The target is a peptidylprolyl isomerase from a candidate division KSB1 bacterium.

Target sequence: MKPEADHIEVQHILIGFYGSLPGQSLNRPQSEAEALAKQVFEQAQQGADFDALVRQYSNDAYPGRYKLANAGVATTEGEYDRRMMVTGFGDVAFQLEVGEIGMAAYDPEKSKYGWHIIKRLQ

Starting minibinder: KEKYYKLILKILKQNKEQFKDDEEFKLFLQFIEVALKNGIFSIPTFFDKFFEKFYPLFEEYEDEFKKLAQ

Folding the sequences together gives this model.
Amino acid sequence: MKPEADHIEVQHILIGFYGSLPGQSLNRPQSEAEALAKQVFEQAQQGADFDALVRQYSNDAYPGRYKLANAGVATTEGEYDRRMMVTGFGDVAFQLEVGEIGMAAYDPEKSKYGWHIIKRLQ
Amino acid sequence: KEKYYKLILKILKQNKEQFKDDEEFKLFLQFIEVALKNGIFSIPTFFDKFFEKFYPLFEEYEDEFKKLAQ
């Protein structure tokens, strides 16, 4: 297990499914969201323009960029605390090297909104 | 969504003393402040985690929320 940084910046693509995002009318079933997330993740890992993938696929608001402070670290201006995120998001994000892309898979408890494809920017 | 976040901020600040030892309350307050400063209100991955925990508090202000809904 790698030591985690105190501060990171990430960008993510959220791929949700029917019923997973309050206030959004998503029609895709969960199985299609999983397939889409895996395809987008593969595109990102193959060097596709990540910002363009966010615009094309994300169910979160563009640009989906977040500055995060790790748990127990004082936040600076504009940062969100890691604990404000679903657990799966933080667990993937703080294990990434700069430039690396990971995925927090849907989990009813740890990542209940769907799949997060996460790129560490800093 | 901004007017709802502003009402939520008001409520949290008014109840700050009651929850001064609750770390998740402090985190939610910080989240709302950062969201308002950044102008970003379409982040379901942050908001729902904390709103659900403090929903009993927000029930006490139901009439104020109804006014915003028009």
């Amino acid at each position: 297990m790698k030591p985690e940084a105190d501060h990171i910046e990430v960008q993510h693509i959220l791929i949700g499914f029917y019923g997973s995002l309050p206030g959004q009318s998503l029609n895709r079933p969960q199985s299609e969201a999983e397939a889409l997330a895996k395809q987008v993740f593969e595109q990102a890992q193959q060097g596709a323009d990540f910002d363009a993938l966010v615009r094309q696929y994300s169910n979160d608001a563009y640009p989906g960029r977040y500055k995060l402070a790790n748990a127990g670290v004082a936040t600076t201006e504009g940062e969100y605390d890691r604990r404000m995120m679903v657990t799966g998001f933080g667990d993937v994000a703080f294990q990434l090297e700069v430039g690396e892309i990971g995925m927090a898979a849907y989990d009813p408890e740890k990542s209940k909104y769907g799949w997060h494809i996460i790129k560490r920017l800093q | 969504k901004e007017k709802y976040y502003k009402l939520i901020l008001k409520i949290l600040k008014q109840n700050k003393e009651q929850f001064k030892d609750d770390e998740e309350f402090k985190l939610f307050l910080q989240f709302i402040e950062v969201a308002l400063k950044n102008g970003i209100f379409s982040i379901p991955t942050f908001f729902d985690k904390f709103f659900e925990k403090f929903y009993p508090l927000f029930e006490e202000y139901e009439d104020e929320f109804k006014k915003l809904a028009q």

All structures and outcomes here are computed predictions of the binding interface, not measurements.

Would the p.Val34Ser/p.Asp48Leu mutant improve on the starting design?

Prediction: No, it's a lateral change, so the start remains the incumbent. In helix 2, Ser34 gives up valine's packing on target Tyr80. In helix 3, Leu48 loses a hydrogen bond to target Tyr113. The binder shifts, and a new bond from its Thr45 backbone to target Asp60 may compensate.

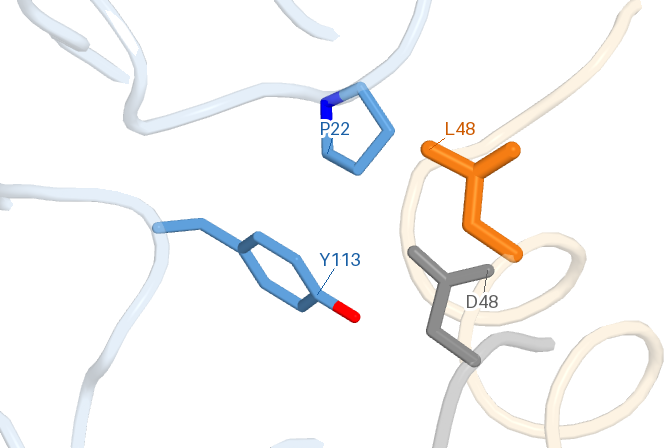
p.Asp48Leu near target Pro22 and Tyr113, with the old side chain gray, the new one orange and target residues blue. Each close-up shows one of several predicted models, with close polar atoms joined by dashes; a bond that most other predictions lack is treated as absent in the text.

Does p.Ser42Trp/p.Lys49Tyr compromise binding?

Prediction: Yes, binding is compromised. Loop residue Ser42 only grazes target Asp60 and Ala61, while Lys49 in helix 3 hydrogen-bonds to the target's Arg83 backbone. With two bulky rings substituted, the binder cannot be placed reliably, leaving the cause uncertain.

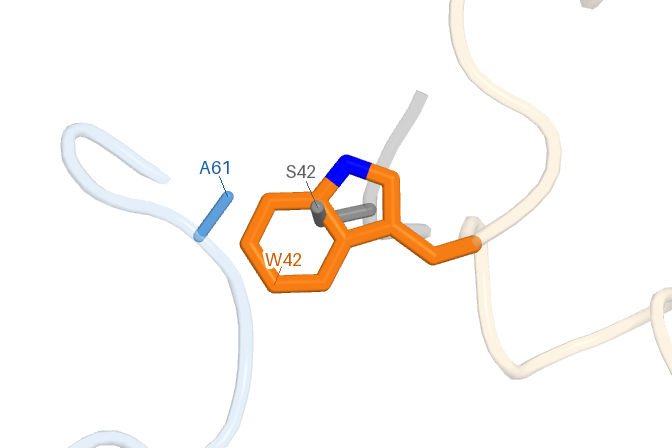
p.Ser42Trp near target Ala61.

Might p.Leu27Asn/p.Phe50Tyr make this a weaker binder?

Prediction: Yes, a weaker binder, with no dependable binding geometry. Leu27 in helix 2 rests against target Asp81 and Arg83, and Phe50 in helix 3 against target Met84. Both swaps add polarity, which may spoil that packing.

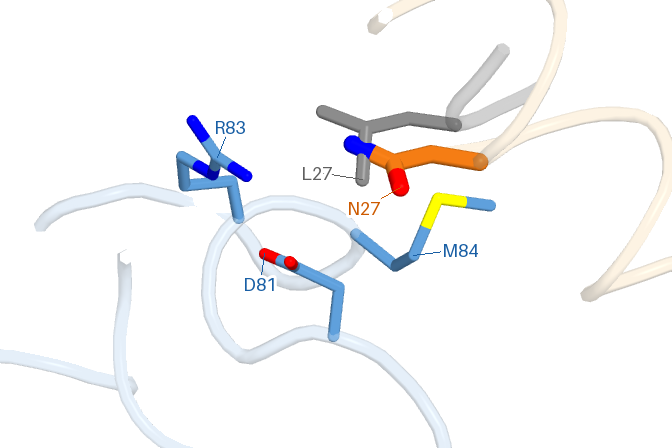
p.Leu27Asn near target Asp81, Arg83 and Met84.

Briefly: p.Pro44Asn/p.Glu52Lys and binding?

Prediction: The pair impairs it, and no convincing complex emerges. Loop residue Pro44 touches target Leu21 and bonds through its backbone to target Tyr113. Glu52 in helix 3 has no stable target contact, making the lost proline ring the likelier cause.

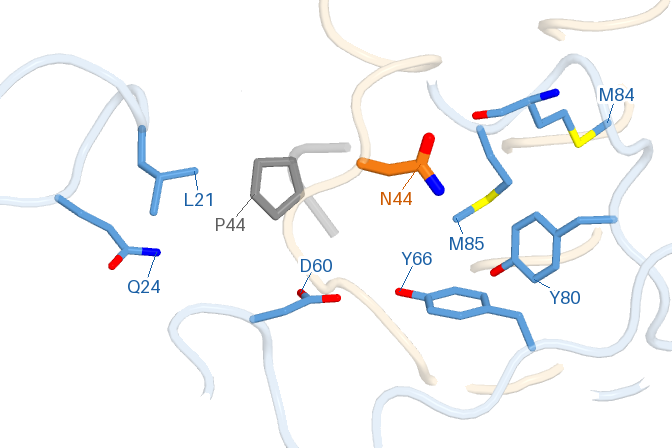
p.Pro44Asn near target Leu21, Gln24, Asp60 and Tyr66.

Would replacing the incumbent with p.Ile43His/p.Lys49Met improve our hit?

Prediction: No, a setback, with the binder's placement uncertain. Loop residue Ile43, which lies against target Tyr66, becomes more polar, and methionine cannot supply Lys49's side-chain bond to the target's Arg83 backbone. Either could matter.

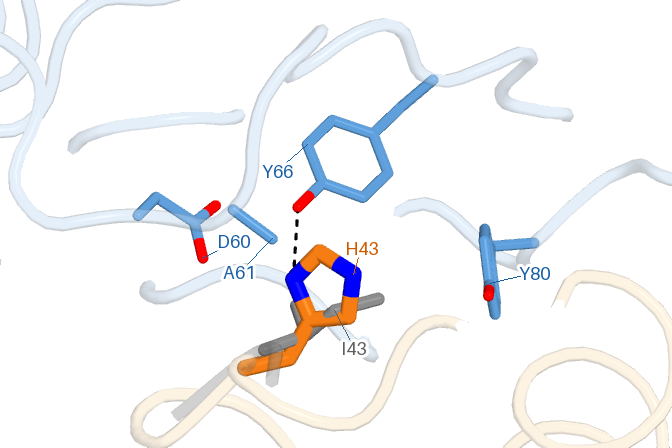
p.Ile43His near target Asp60, Tyr66 and Tyr80.

Is binding compromised by p.Ile40Ser/p.Phe46Gln?

Prediction: No, it is greatly strengthened, and this mutant becomes the incumbent. In the loop, Phe46 packs against target Tyr66, Tyr80, Met84 and Met85. Gln46 instead hydrogen-bonds to the target backbone at Arg83 and Met85, and pairs backbone to backbone with target Met84. An amide suits exposed backbone, plausibly explaining the gain, though Ser40, now brushing target Tyr66 and Tyr80, may contribute.

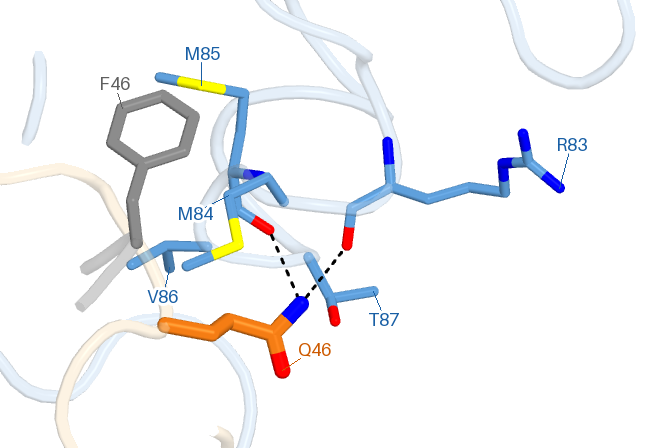
p.Phe46Gln beside target Arg83 through Thr87, with the old binder overlaid on the new pose.

Could you tell me whether p.Leu27Gln/p.Gln46Ile weakens the binder?

Prediction: Yes, it is much weaker and has no reliable placement. Isoleucine's side chain cannot reproduce Gln46's hydrogen bonds, and glutamine may pack less well than Leu27 against target Asp81 and Arg83.

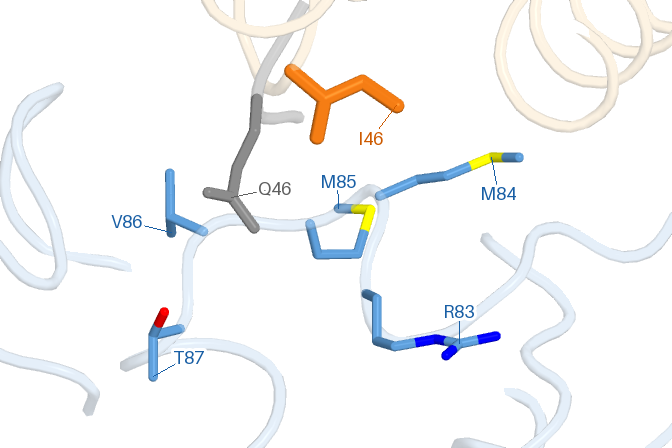
p.Gln46Ile beside target Arg83 through Thr87.

In short: p.Ile43Phe/p.Thr45Leu and binding?

Prediction: No appreciable effect, so the incumbent stays. In the loop, Phe43 keeps isoleucine's contacts with target Leu14 and Tyr113 and adds Leu21 and Pro22. Leu45 extends its packing from target Met85 to Tyr80 and Met84 but loses a backbone bond to Tyr113. Helix 2 sheds contacts, including Gln30's bond to the target's Glu79 backbone, perhaps cancelling the gains.

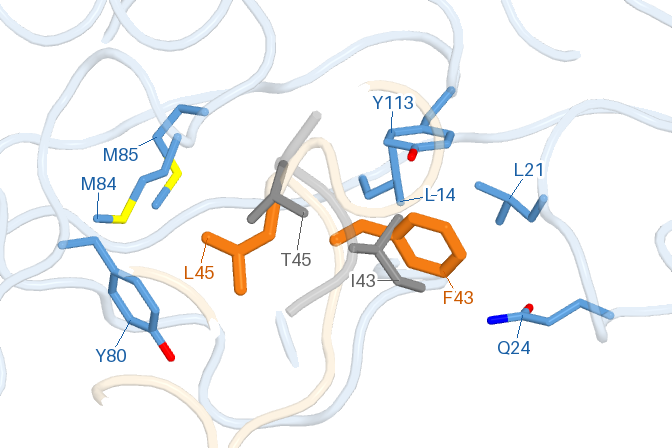
p.Ile43Phe/p.Thr45Leu among target Leu14, Leu21, Tyr80, Met85 and Tyr113.

Would p.Val34Ile/p.Phe50Tyr improve on the incumbent?

Prediction: No, a major setback. Ile34 keeps valine's contact with target Tyr80 but not Gly78, while Tyr50 still meets target Met84. The binder shifts, breaking its Lys37 salt bridge to target Glu77 and its Gln30 bond to target Glu79. These slightly larger side chains may not fit.

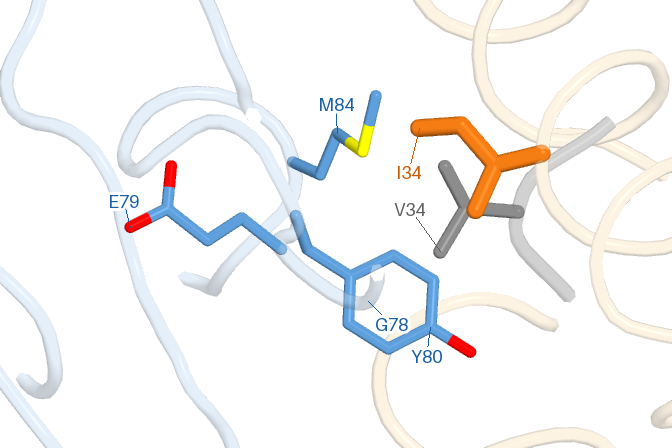
p.Val34Ile near target Gly78, Glu79 and Tyr80.

Does binding suffer with p.Gln14Glu/p.Pro44Tyr?

Prediction: It doesn't; it strengthens, making this the incumbent. Pro44 sits against target His12, Tyr66, Met85 and Phe89. Tyr44 instead packs against target Leu14, Leu21, Pro22, Asp60 and Tyr113, and hydrogen-bonds to Gln24 and the Pro22 backbone. A ring with a polar tip suits this mixed surface and probably drives the gain, since position 14 in helix 1 makes no lasting target contact.

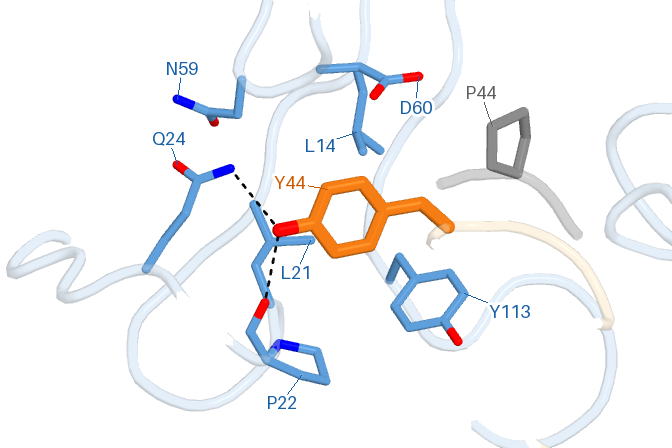
p.Pro44Tyr among target Leu14, Leu21, Pro22, Gln24, Asp60 and Tyr113.

I wonder, does p.Ala35Ser/p.Phe47Ile make a weaker binder?

Prediction: Not weaker; stronger, in fact, and it takes over as incumbent. Before and after, position 35 in helix 2 only skims target Tyr80, and position 47 in helix 3 only skims target Met84. The benefit may be indirect: binder Ile43 now meets target Pro22, and binder Asp48 forms a salt bridge with target Lys112.

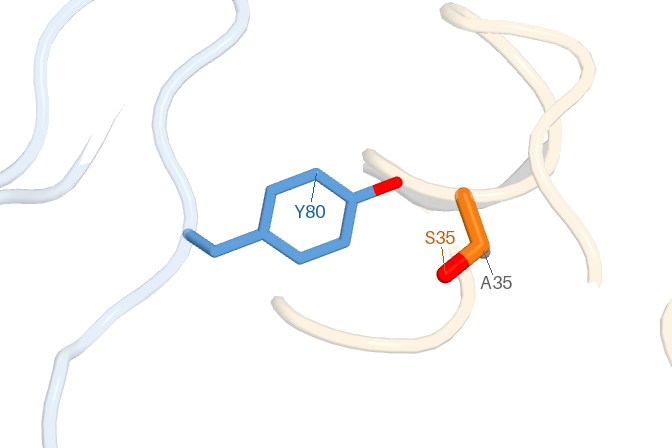
p.Ala35Ser near target Tyr80.

Briefly: p.Gln46Arg/p.Ile47Phe and binding?

Prediction: The pair impairs it. Arg46 preserves glutamine's hydrogen bonds to target Met84, Met85 and Thr87, and adds one to Arg83. Restoring Phe47 removes a faint contact with target Met84, and binder Ile43 leaves target Pro22. The contacts don't clearly explain the decline.

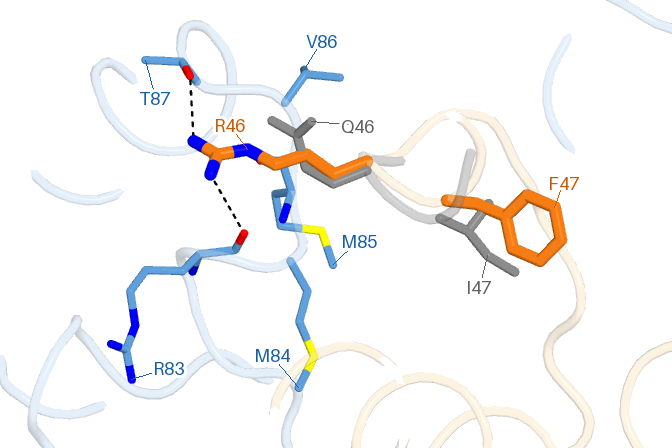
p.Gln46Arg/p.Ile47Phe beside target Arg83 through Thr87.

Would switching to p.Leu27His/p.Gln30Met improve our hit?

Prediction: No, a large setback. In helix 2, His27 gains a hydrogen bond to target Arg83 but loses leucine's packing on Asp81. Met30 still touches target Thr75 but cannot make glutamine's bond to the Glu79 backbone. Together, these losses may loosen the helix's hold.

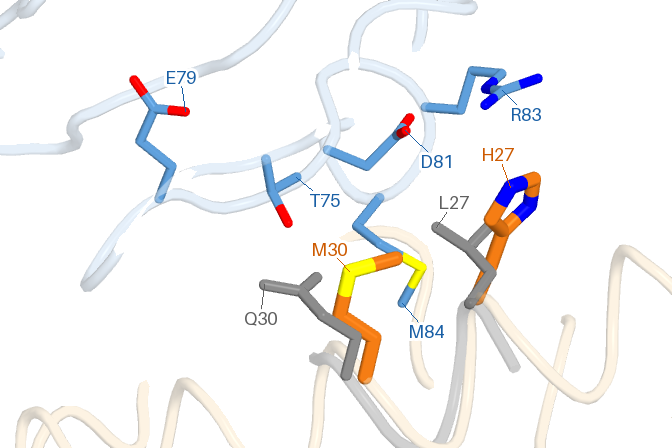
p.Leu27His/p.Gln30Met near target Thr75, Glu79, Asp81 and Arg83.

Can you tell me if p.Tyr44Asn/p.Asp48Met compromises binding?

Prediction: Yes, severely, leaving no trustworthy model of the complex. Asparagine is probably too small to cover Tyr44's patch around target Leu21 and Pro22, and uncharged methionine cannot replace Asp48's salt bridge to target Lys112.

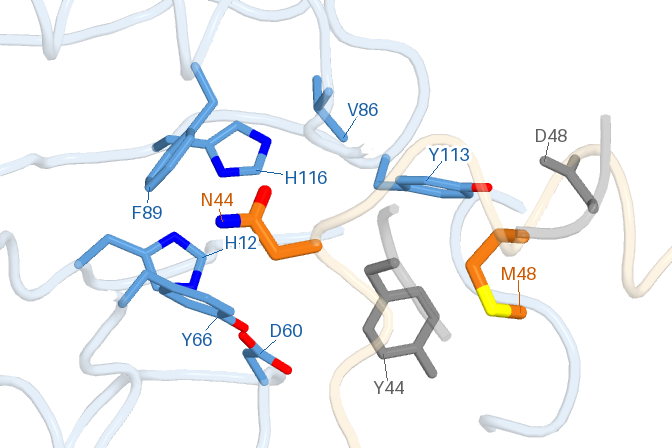
p.Tyr44Asn/p.Asp48Met near target His12, Asp60, Tyr66 and Tyr113.

Might p.Asn38Met/p.Ile43Met leave the binder weaker?

Prediction: Yes, weaker. In helix 2, Met38 merely touches target Gly78, whose backbone Asn38 hydrogen-bonds. Met43 gives up isoleucine's packing on target Pro22, and binder Asp48 loses its salt bridge. Flexible nonpolar chains seem poor substitutes for these specific contacts.

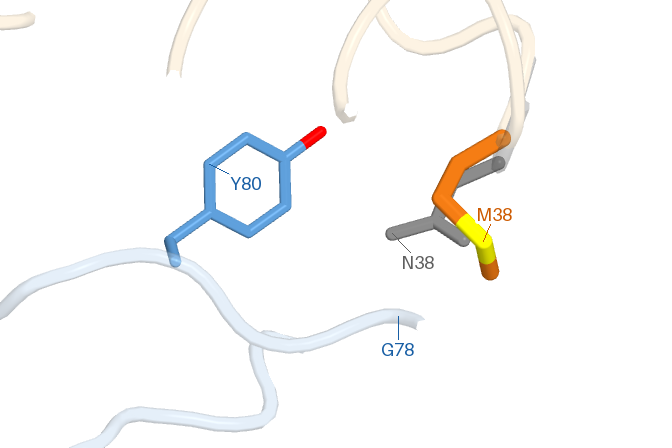
p.Asn38Met near target Gly78 and Tyr80.

p.Asn38Glu/p.Ser42Tyr and binding?

Prediction: Impaired, greatly. Glu38 loses the bond to target Gly78 and brings its negative charge near target Glu77, where repulsion is likely. Tyr42 trades serine's hydrogen bond to target Asp60 for packing on Ala61, Gly64 and Tyr66, apparently without making up the loss.

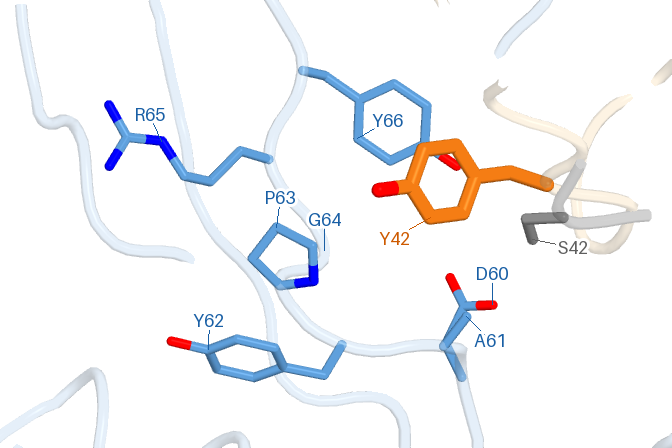
p.Ser42Tyr beside target Asp60 through Tyr66.

Would p.Val34Met/p.Ser42Lys be an improvement on the incumbent?

Prediction: No, a substantial setback. Met34 retains valine's contacts with target Gly78 and Tyr80, but binder Gln30 and Asn38 lose their bonds to the neighboring target backbone, suggesting crowding. Lys42 leaves target Asp60 for the Arg65 backbone, Tyr66 and Tyr80.

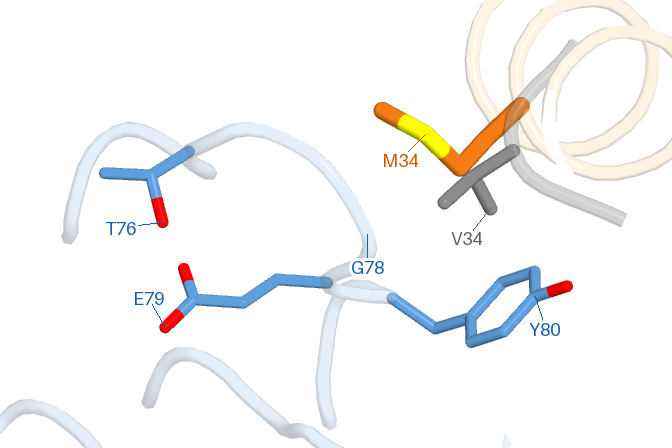
p.Val34Met near target Gly78, Glu79 and Tyr80.

Does p.Val34Leu/p.Asp48Glu compromise binding?

Prediction: Yes, markedly. Glu48 preserves the salt bridge to target Lys112, and Leu34 adds contact with target Glu79. Yet binder Gln30 and Asn38 again lose their bonds to the target backbone. Extra bulk at position 34 is the likely cause, though it is never tested alone.

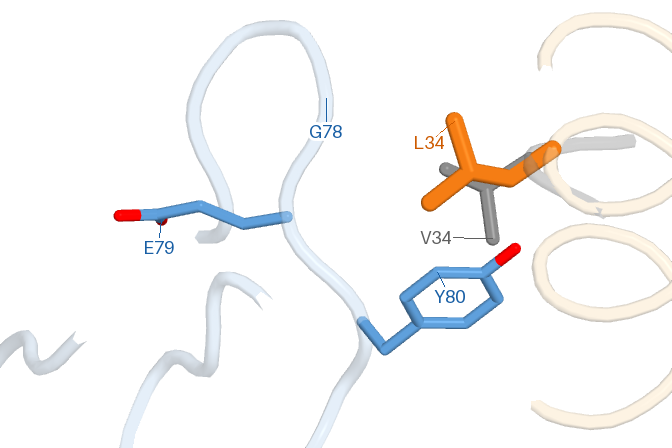
p.Val34Leu near target Gly78, Glu79 and Tyr80.

The best design overall carries p.Gln14Glu/p.Ala35Ser/p.Ile40Ser/p.Pro44Tyr/p.Phe46Gln/p.Phe47Ile. It is predicted to bind far better than the start, with a confidently modelled interface.

Final sequence: KEKYYKLILKILKENKEQFKDDEEFKLFLQFIEVSLKNGSFSIYTQIDKFFEKFYPLFEEYEDEFKKLAQ

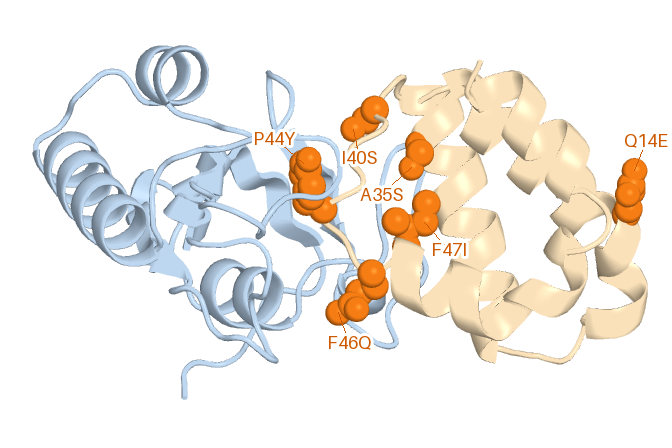
The final complex, with the target pale blue, the binder pale orange and side chains that differ from the start as orange spheres.

What does this target want from a binder?

In the binder's loop, the predictions favor glutamine at 46 to hydrogen-bond along target Met84 through Thr87, tyrosine at 44 to combine packing and polar bonds around target Pro22, and a small serine at 42 for target Asp60. Position 43 suits a hydrophobic residue such as isoleucine.

In the helices, they favor nonpolar Leu27, Phe31 and Phe50 against the target's Tyr80 through Met85 stretch, with compact Val34 over target Gly78 and Tyr80. The amides of Gln30 and Asn38 bond to the target's Glu79 and Gly78 backbone, while Lys37 and Asp48 pair with target Glu77 and Lys112.

They disfavor extra bulk at 34 or 42, polar residues at 27, asparagine at 44, negative charge at 38, and methionine in place of the amides at 30 and 38. Because every mutant carries two swaps, these preferences for individual positions remain inferences.